Mutating a minibinder against an iron-sulfur cluster biosynthesis protein

The target is an iron-sulfur cluster biosynthesis family protein from Lactobacillaceae, possibly just one domain of it.

Target sequence: MDIKITFDSEAAEILKNKKAANEAILLDLDDGVGMFSKVGQCSLDTSFRILLVEKDIDFKSDYSVEIDSNIDPIYIKASSDYIFTENITFRVRPNSQTLQMSSSAGLIDGTVNVEHIKKEEV

Starting binder: EAVFMELIFERFQESRDPEELFRLGRLFFRRYLRYLRQHPNSPESRRALRRFRRWLYYIMRRLRALQ

In silico complex, binder last:
């Protein structure tokens, strides 16, 4: 089933203000799979994150599934594809820069932060 | 938030991959702890918590059988 992710006007503006032209958008659930996983660090809540990643980083080896959106394509890991059974809407959490992720079934994650991923240096 | 836990559990019931099952179980448990912390004691949260505890029991039993 084809799924679309829609950012409302406020959420889209936040992403447009934060995203550089040379960055791609990843929607990340840290389930222990992939290059950006933080599993094994201090116990943190497992929330979805929107990751802004430079396009020259080879993120598609892990984030191999592309989902259509009203701004840029969104990349997810195959290991999290079961979450995307219905169209997804992002709205801005009141009085914050934090996003809320929902489907027609209800709220999926009320605290989705936008983060930049820096290239690692050796 | 209950929607997320429902999606995890549904995938857990469908999966036959031991590595995925352990990942889903870990994720479900962490989201369960988050739900406890974020939802005060109310009739609605008590019903949801009873359901989640039954699902957690199922998950733990199935994961134990994989060892």
């Amino acid at each position: 089933m084809d799924i679309k992710i829609t950012f409302d006007s406020e959420a889209a503006e936040i992403l447009k203000n934060k995203k550089a032209a040379n960055e791609a958008i990843l929607l990340d659930l840290d389930d222990g799979v992939g290059m950006f996983s933080k599993v094994g660090q201090c116990s943190l809540d497992t929330s979805f994150r929107i990751l802004l990643v430079e396009k020259d980083i080879d993120f598609k080896s892990d984030y191999s599934v592309e989902i259509d959106s009203n701004i840029d394509p969104i990349y997810i890991k195959a290991s999290s594809d079961y979450i995307f059974t219905e169209n997804i809407t992002f709205r801005v959490r009141p009085n914050s820069q934090t996003l809320q992720m929902s489907s027609s079934a209800g709220l999926i994650d009320g605290t989705v932060n936008v983060e930049h991923i820096k290239k690692e240096e050796v | 938030e209950a929607v997320f836990m429902e999606l995890i559990f549904e995938r857990f019931q469908e999966s036959r991959d031991p590595e995925e099952l352990f990942r889903l179980g870990r994720l479900f448990f962490r989201r369960y702890l988050r739900y406890l912390r974020q939802h005060p004691n109310s009739p609605e949260s008590r019903r949801a918590l009873r359901r989640f505890r039954r699902w957690l029991y199922y998950i733990m039993r199935r994961l134990r059988a994989l060892q």

Nothing here is measured in a lab: the structures are predicted, and each effect is judged from the computed interface.

1. With L27Q, the modelled interface deteriorates sharply against the baseline, meaning the best design so far, here the starting binder. Leu27, in the binder's second helix, rests against the target's Leu29 and Thr46. With glutamine there, the model finds no convincing binding arrangement. A likely reason is that a polar amide is a poor partner for the target's leucine. The baseline changes only when a variant beats it, so Leu27 stays.

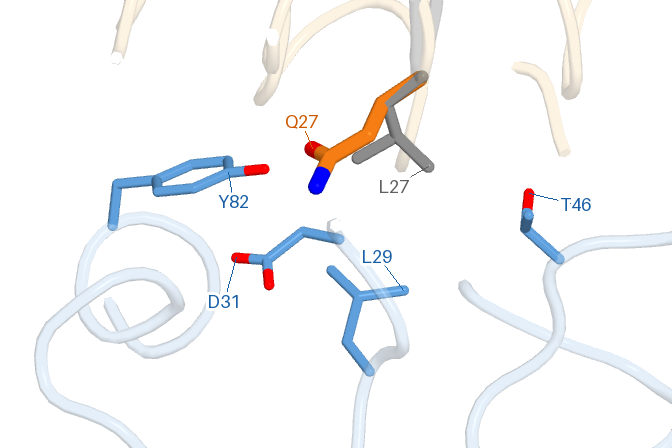
L27Q overlaid on the earlier pose near target Leu29, Asp31, Thr46 and Tyr82, with the old side chain gray, the new one orange and target residues blue. Throughout, dashed lines are the polar contacts of just the one model drawn; the text counts only contacts that most of the models share.

2. V3H is predicted to be harmful. Val3, in the first helix, lies against the target's Ala105 and Gly106. Histidine keeps Ala105 and adds a hydrogen bond to target Ser103, but loses Gly106. The new bond apparently does not make up for the close fit of a small side chain against these small residues.

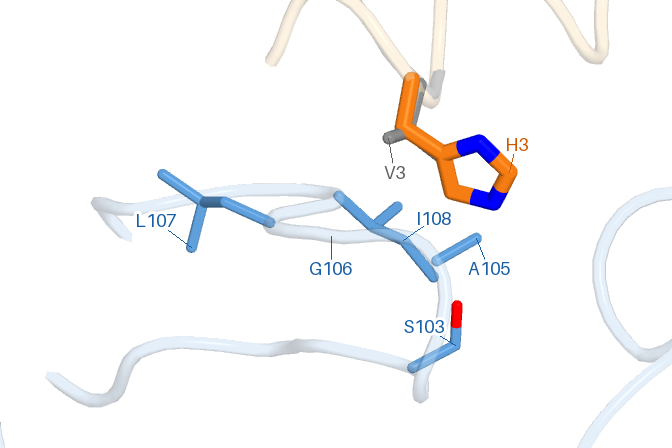
V3H with target Ser103, Ala105 and Gly106.

3. R30E makes the modelled interface much worse. Arg30, on the second helix, leans on the target's Thr46, whereas the glutamate variant cannot be placed reliably. The mutation shortens the side chain and reverses its charge beside a target loop that carries Asp45, so repulsion is a plausible cause.

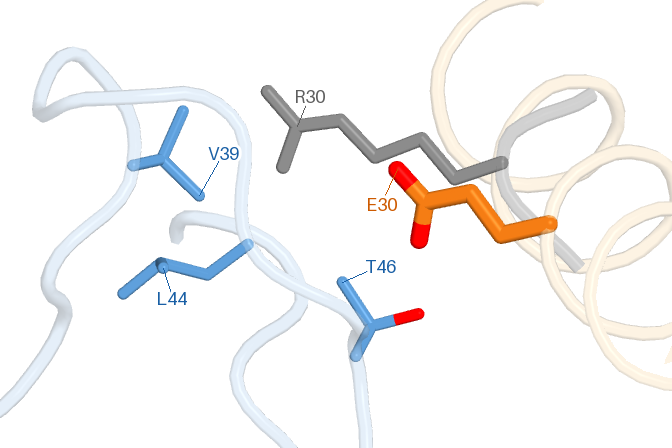
R30E overlaid on the earlier pose, with target Val39, Leu44 and Thr46.

4. R23I is predicted to be very harmful. Arg23, early in the second helix, packs against the target's Val33, and with isoleucine the binder's position becomes uncertain. Isoleucine might seem a natural partner for valine, but it is short and branches next to the backbone. It may lack the reach and flexibility of arginine.

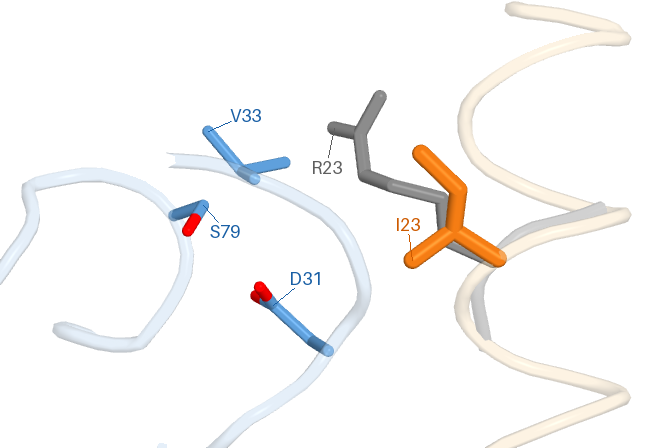
R23I overlaid on the earlier pose, with target Asp31, Val33 and Ser79.

5. The modelled interface deteriorates badly with L24E. Leu24, also in the second helix, sits against the target's Tyr82, and the variant yields no trustworthy complex. Leucine can cover an aromatic ring at little cost, while a carboxylate would probably have to shed water there without gaining a charged partner.

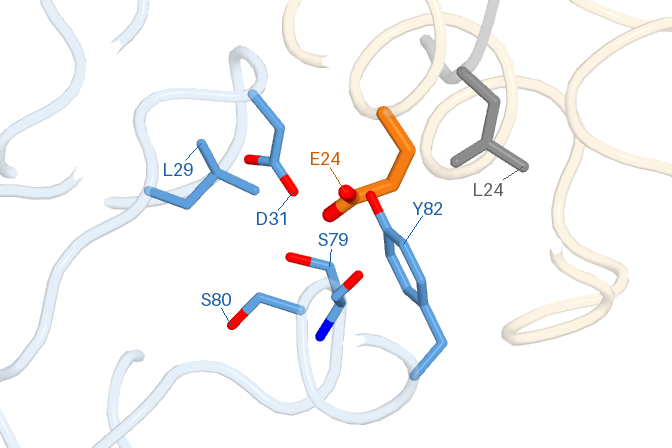
L24E overlaid on the earlier pose, with target Leu29, Asp31 and Tyr82.

6. E1D is predicted to do a great deal of harm. Glu1, just ahead of the first helix, makes a backbone-to-backbone hydrogen bond with target Leu107, bonds to the backbone of Gly110, and lies near the like-charged Asp109. The aspartate variant has no dependable placement. Its shorter side chain may hold the charge in a more awkward spot, but the contacts do not establish this.

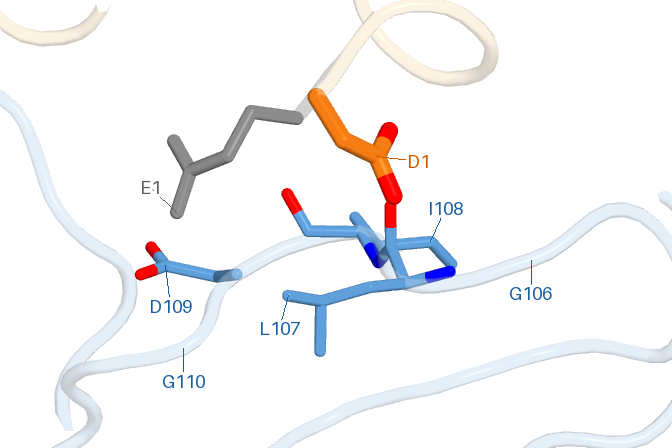
E1D overlaid on the earlier pose, with target Leu107, Asp109 and Gly110.

7. With R34K, the modelled interface improves. Arg34, further along the second helix, hydrogen-bonds to the target's Ser47 and Thr111 and forms a salt bridge with Asp109. Lysine keeps the Ser47 bond, lets go of Thr111 and pairs with target Asp45 instead of Asp109. Its smaller charged tip may fit more easily between these acidic residues, although the contacts alone show no obvious advantage. R34K joins the baseline.

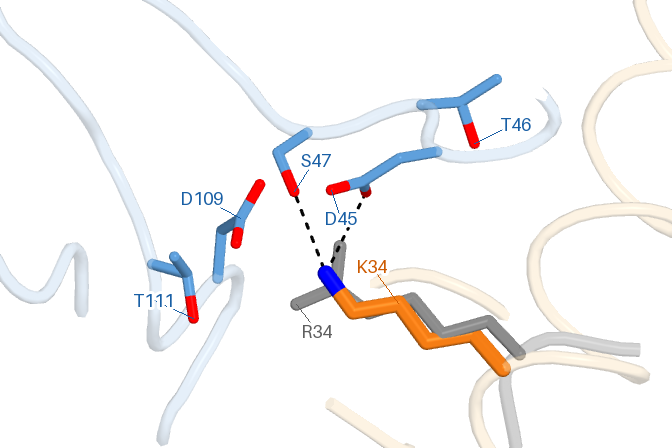
R34K with target Asp45, Ser47, Asp109 and Thr111.

8. R31Q is predicted to be helpful. Arg31, about a turn before Lys34, bonds to the backbone of target Thr46 and forms a salt bridge with Asp109. Glutamine trades these for a hydrogen bond to target Ser47. Lys34 gives up Ser47 and picks up Asp109, while the binder's Val3 gains target Ile108 and its Leu27 loses Thr46. One reading is that a neutral residue here frees Asp109 for the lysine. The baseline now carries R34K and R31Q.

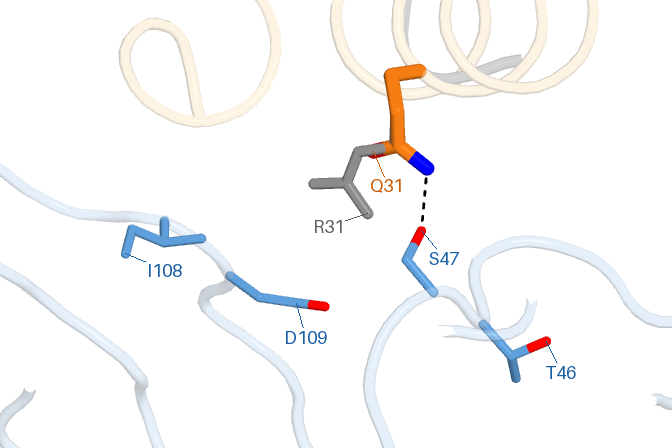
R31Q with target Thr46, Ser47, Ile108 and Asp109.

9. R11G causes a large deterioration in the modelled interface. Arg11, in the first helix, lies against the target's Tyr82, and with glycine the model no longer settles on a credible complex. Glycine has no side chain to cover the ring, so losing that contact is the likely cost. It also tends to loosen helices.

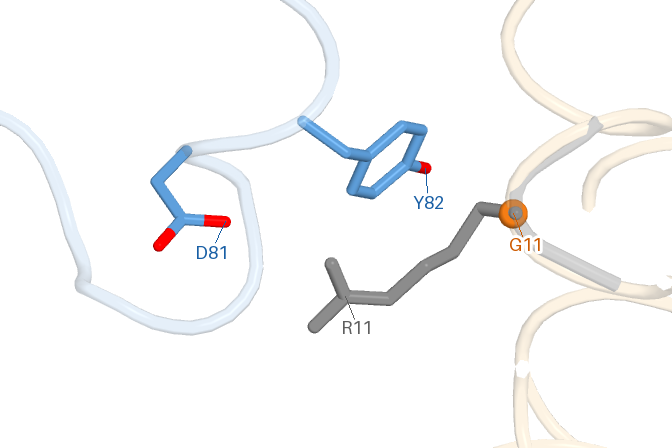
R11G overlaid on the earlier pose, with target Asp81 and Tyr82.

10. E1D, now on the updated baseline, is predicted to be very harmful. Here Glu1 still pairs with the backbone of target Leu107 and sits near Asp109, but lacks the Gly110 bond. Aspartate again leaves the binding arrangement unresolved, so losing that bond is unlikely to be the whole explanation. Why one methylene group matters so much remains unclear.

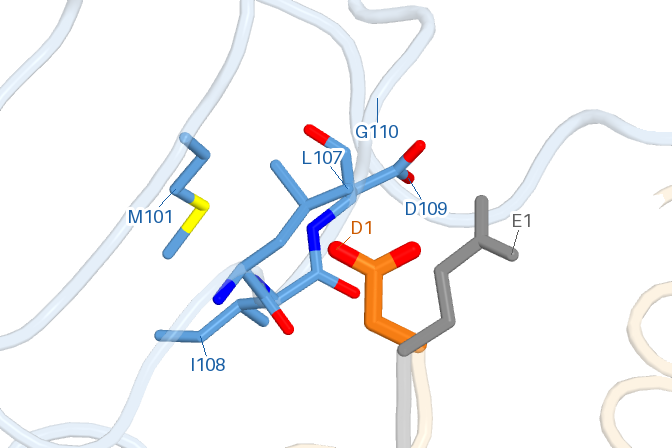
E1D overlaid on the earlier pose, with target Leu107, Ile108 and Asp109.

11. For R23M, the modelled interface deteriorates. Where Arg23 touches the target's Val33, methionine lies against target Asp31 instead, and the binder's Leu27 also comes into contact with that aspartate. Unlike isoleucine, methionine is long and unbranched, which may be why the binder can still be placed. Still, nonpolar side chains beside an aspartate look like a poor exchange for the Val33 contact and a positive charge.

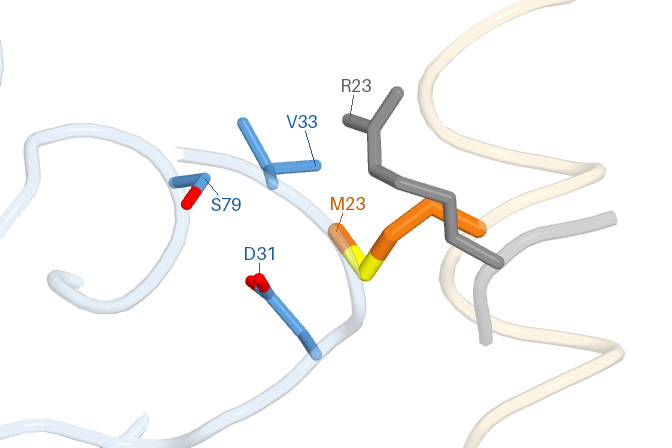
R23M with target Asp31, Val33 and Ser79.

12. R11S is predicted to be strongly harmful. Arg11's contact with target Tyr82 gives way to a complex the model is unsure of. Serine makes the backbone less flexible than glycine does, yet it too fares badly. That suggests the arginine side chain itself matters, and that a short hydroxyl cannot stand in for it.

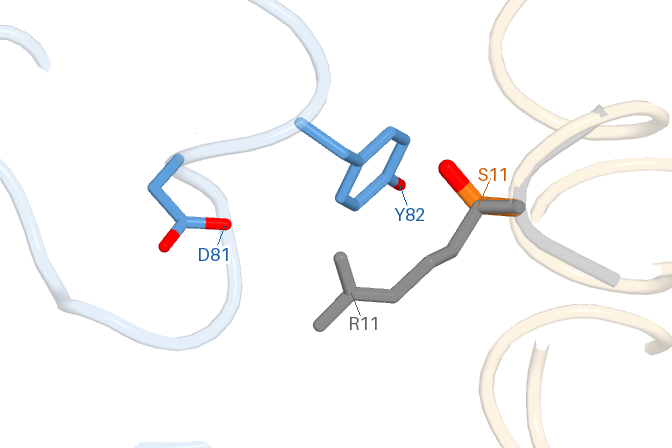
R11S overlaid on the earlier pose, with target Asp81 and Tyr82.

13. V3M leaves the modelled interface far poorer. In this baseline, Val3 nestles against the target's Ala105, Gly106 and Ile108, and methionine keeps only Ala105. Taken with the histidine result, this points to shape more than polarity: both larger side chains seem unable to sit as close to the target's strand as valine does.

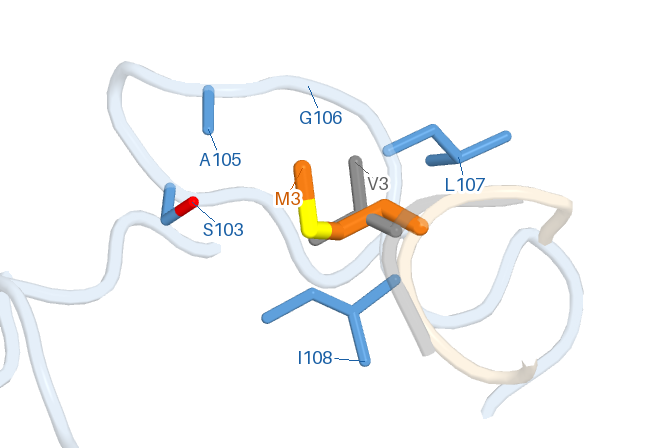
V3M with target Ala105, Gly106 and Ile108.

14. F4L is predicted to be helpful. Phe4, in the first helix, meets a hydrophobic patch made of the target's Leu29, Phe48, Ile83 and Ile108, and also touches Ser47. Leucine keeps the hydrophobic partners and drops the serine. The binder's Glu1 gains a backbone-to-backbone hydrogen bond with target Ile108 and is no longer close to Asp109, while Val3 gains target Leu107 and Arg30 packs against Thr46. The smaller side chain probably lets the binder's N-terminus settle better along the strand. F4L is added to the baseline.

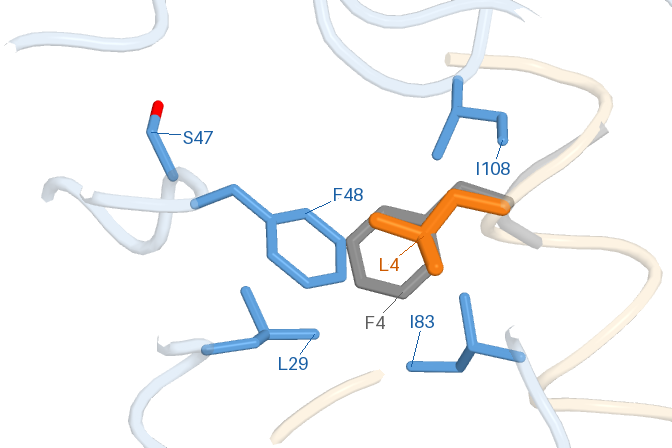
F4L with target Leu29, Ser47, Phe48, Ile83 and Ile108.

15. With R11H, the modelled interface deteriorates severely. Arg11 still rests on the target's Tyr82 in the baseline, but the histidine variant has no well-defined bound position. Histidine could in principle stack on tyrosine, but it is shorter than arginine and mostly uncharged. Since glycine and serine also do poorly, the site seems to need arginine's length, its charge, or both.

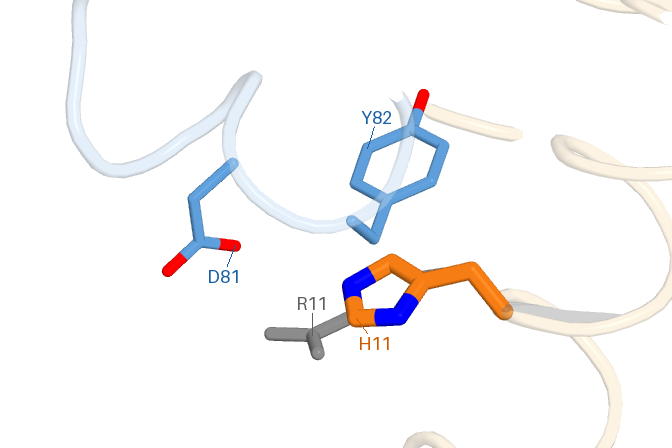
R11H overlaid on the earlier pose, with target Asp81 and Tyr82.

16. R30K is predicted to be harmless, leaving the interface about as good as before. Arg30 both touches and hydrogen-bonds to the target's Thr46, whereas lysine lies against Asp45. The binder's Lys34 also packs against Asp45, and its Arg37 gains a salt bridge with it. Set beside R30E, this suggests that a long, positive side chain matters more than the exact partner. With no gain, the baseline keeps Arg30.

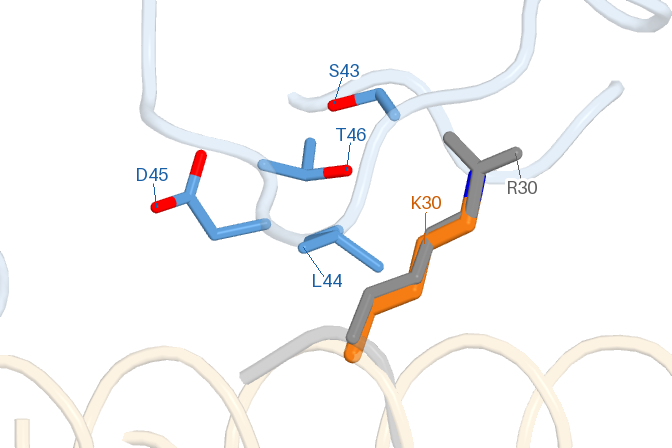
R30K with target Leu44, Asp45 and Thr46.

17. Q31N worsens the modelled interface. In the current baseline, Gln31 hydrogen-bonds to the backbone of target Thr46, while asparagine makes no lasting contact with the target. The binder's Lys34 also loses a hydrogen bond to target Thr111, and Glu1 is again close to the like-charged Asp109. Asparagine offers the same amide on a shorter stalk, which presumably cannot span the gap.

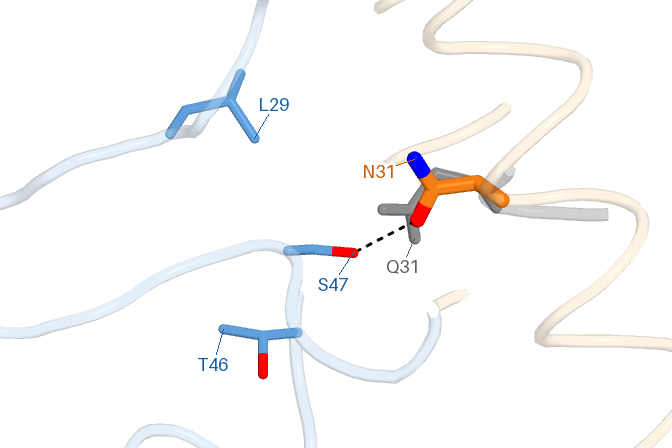
Q31N with target Leu29, Thr46 and Ser47.

18. R23Y is predicted to be highly harmful. Arg23 lies against target Val33, and with tyrosine the model cannot place the binder with any assurance. A rigid ring may fit this loop poorly. Isoleucine, methionine and tyrosine all remove the positive charge near target Asp31, and only flexible methionine escapes a large penalty, so both charge and shape probably count.

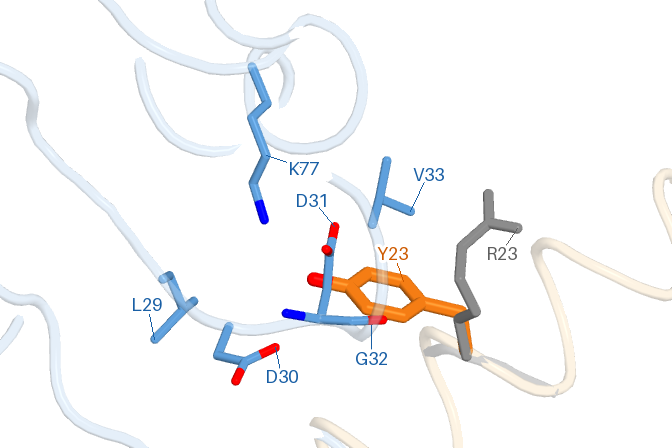
R23Y overlaid on the earlier pose, with target Asp30, Asp31 and Val33.

The best design overall is variant 14, which combines R34K, R31Q and F4L. Its modelled interface is far better than the starting binder's, and the model is confident in it.

Final binder: EAVLMELIFERFQESRDPEELFRLGRLFFRQYLKYLRQHPNSPESRRALRRFRRWLYYIMRRLRALQ

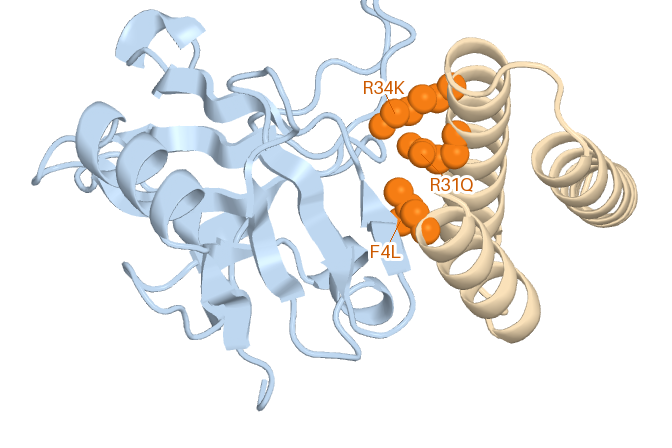
The whole final complex, with the target pale blue, the binder pale orange and the side chains that differ from the start as orange spheres.

So what does this target want? At its hydrophobic patch of Leu29, Phe48, Ile83 and Ile108, the predictions favor leucine over phenylalanine at binder position 4, flanked by Leu27 on target Leu29 and the untested Leu7 on Ile83. Along the target's Ala105 to Ile108 stretch, they favor a compact valine at position 3 and glutamate at position 1, whose backbone pairs with the strand. The target's Tyr82 is best served, among the residues tried, by the binder's Arg11 and Leu24, and its Val33 by Arg23.

On the polar side, the predictions favor arginine or lysine at binder position 30, beside target Asp45 and Thr46. They favor glutamine at 31, long enough to reach the Thr46 backbone, and lysine at 34, which in the final model bonds to target Ser47 and Thr111 and pairs with Asp109.

They argue against polar or charged replacements for the binder's Leu24 and Leu27, larger side chains at 3, a negative charge at 30, and the uncharged substitutes tried for Arg11 and Arg23. Shortening Glu1 to aspartate or Gln31 to asparagine is also predicted to be costly, even though each keeps its functional group.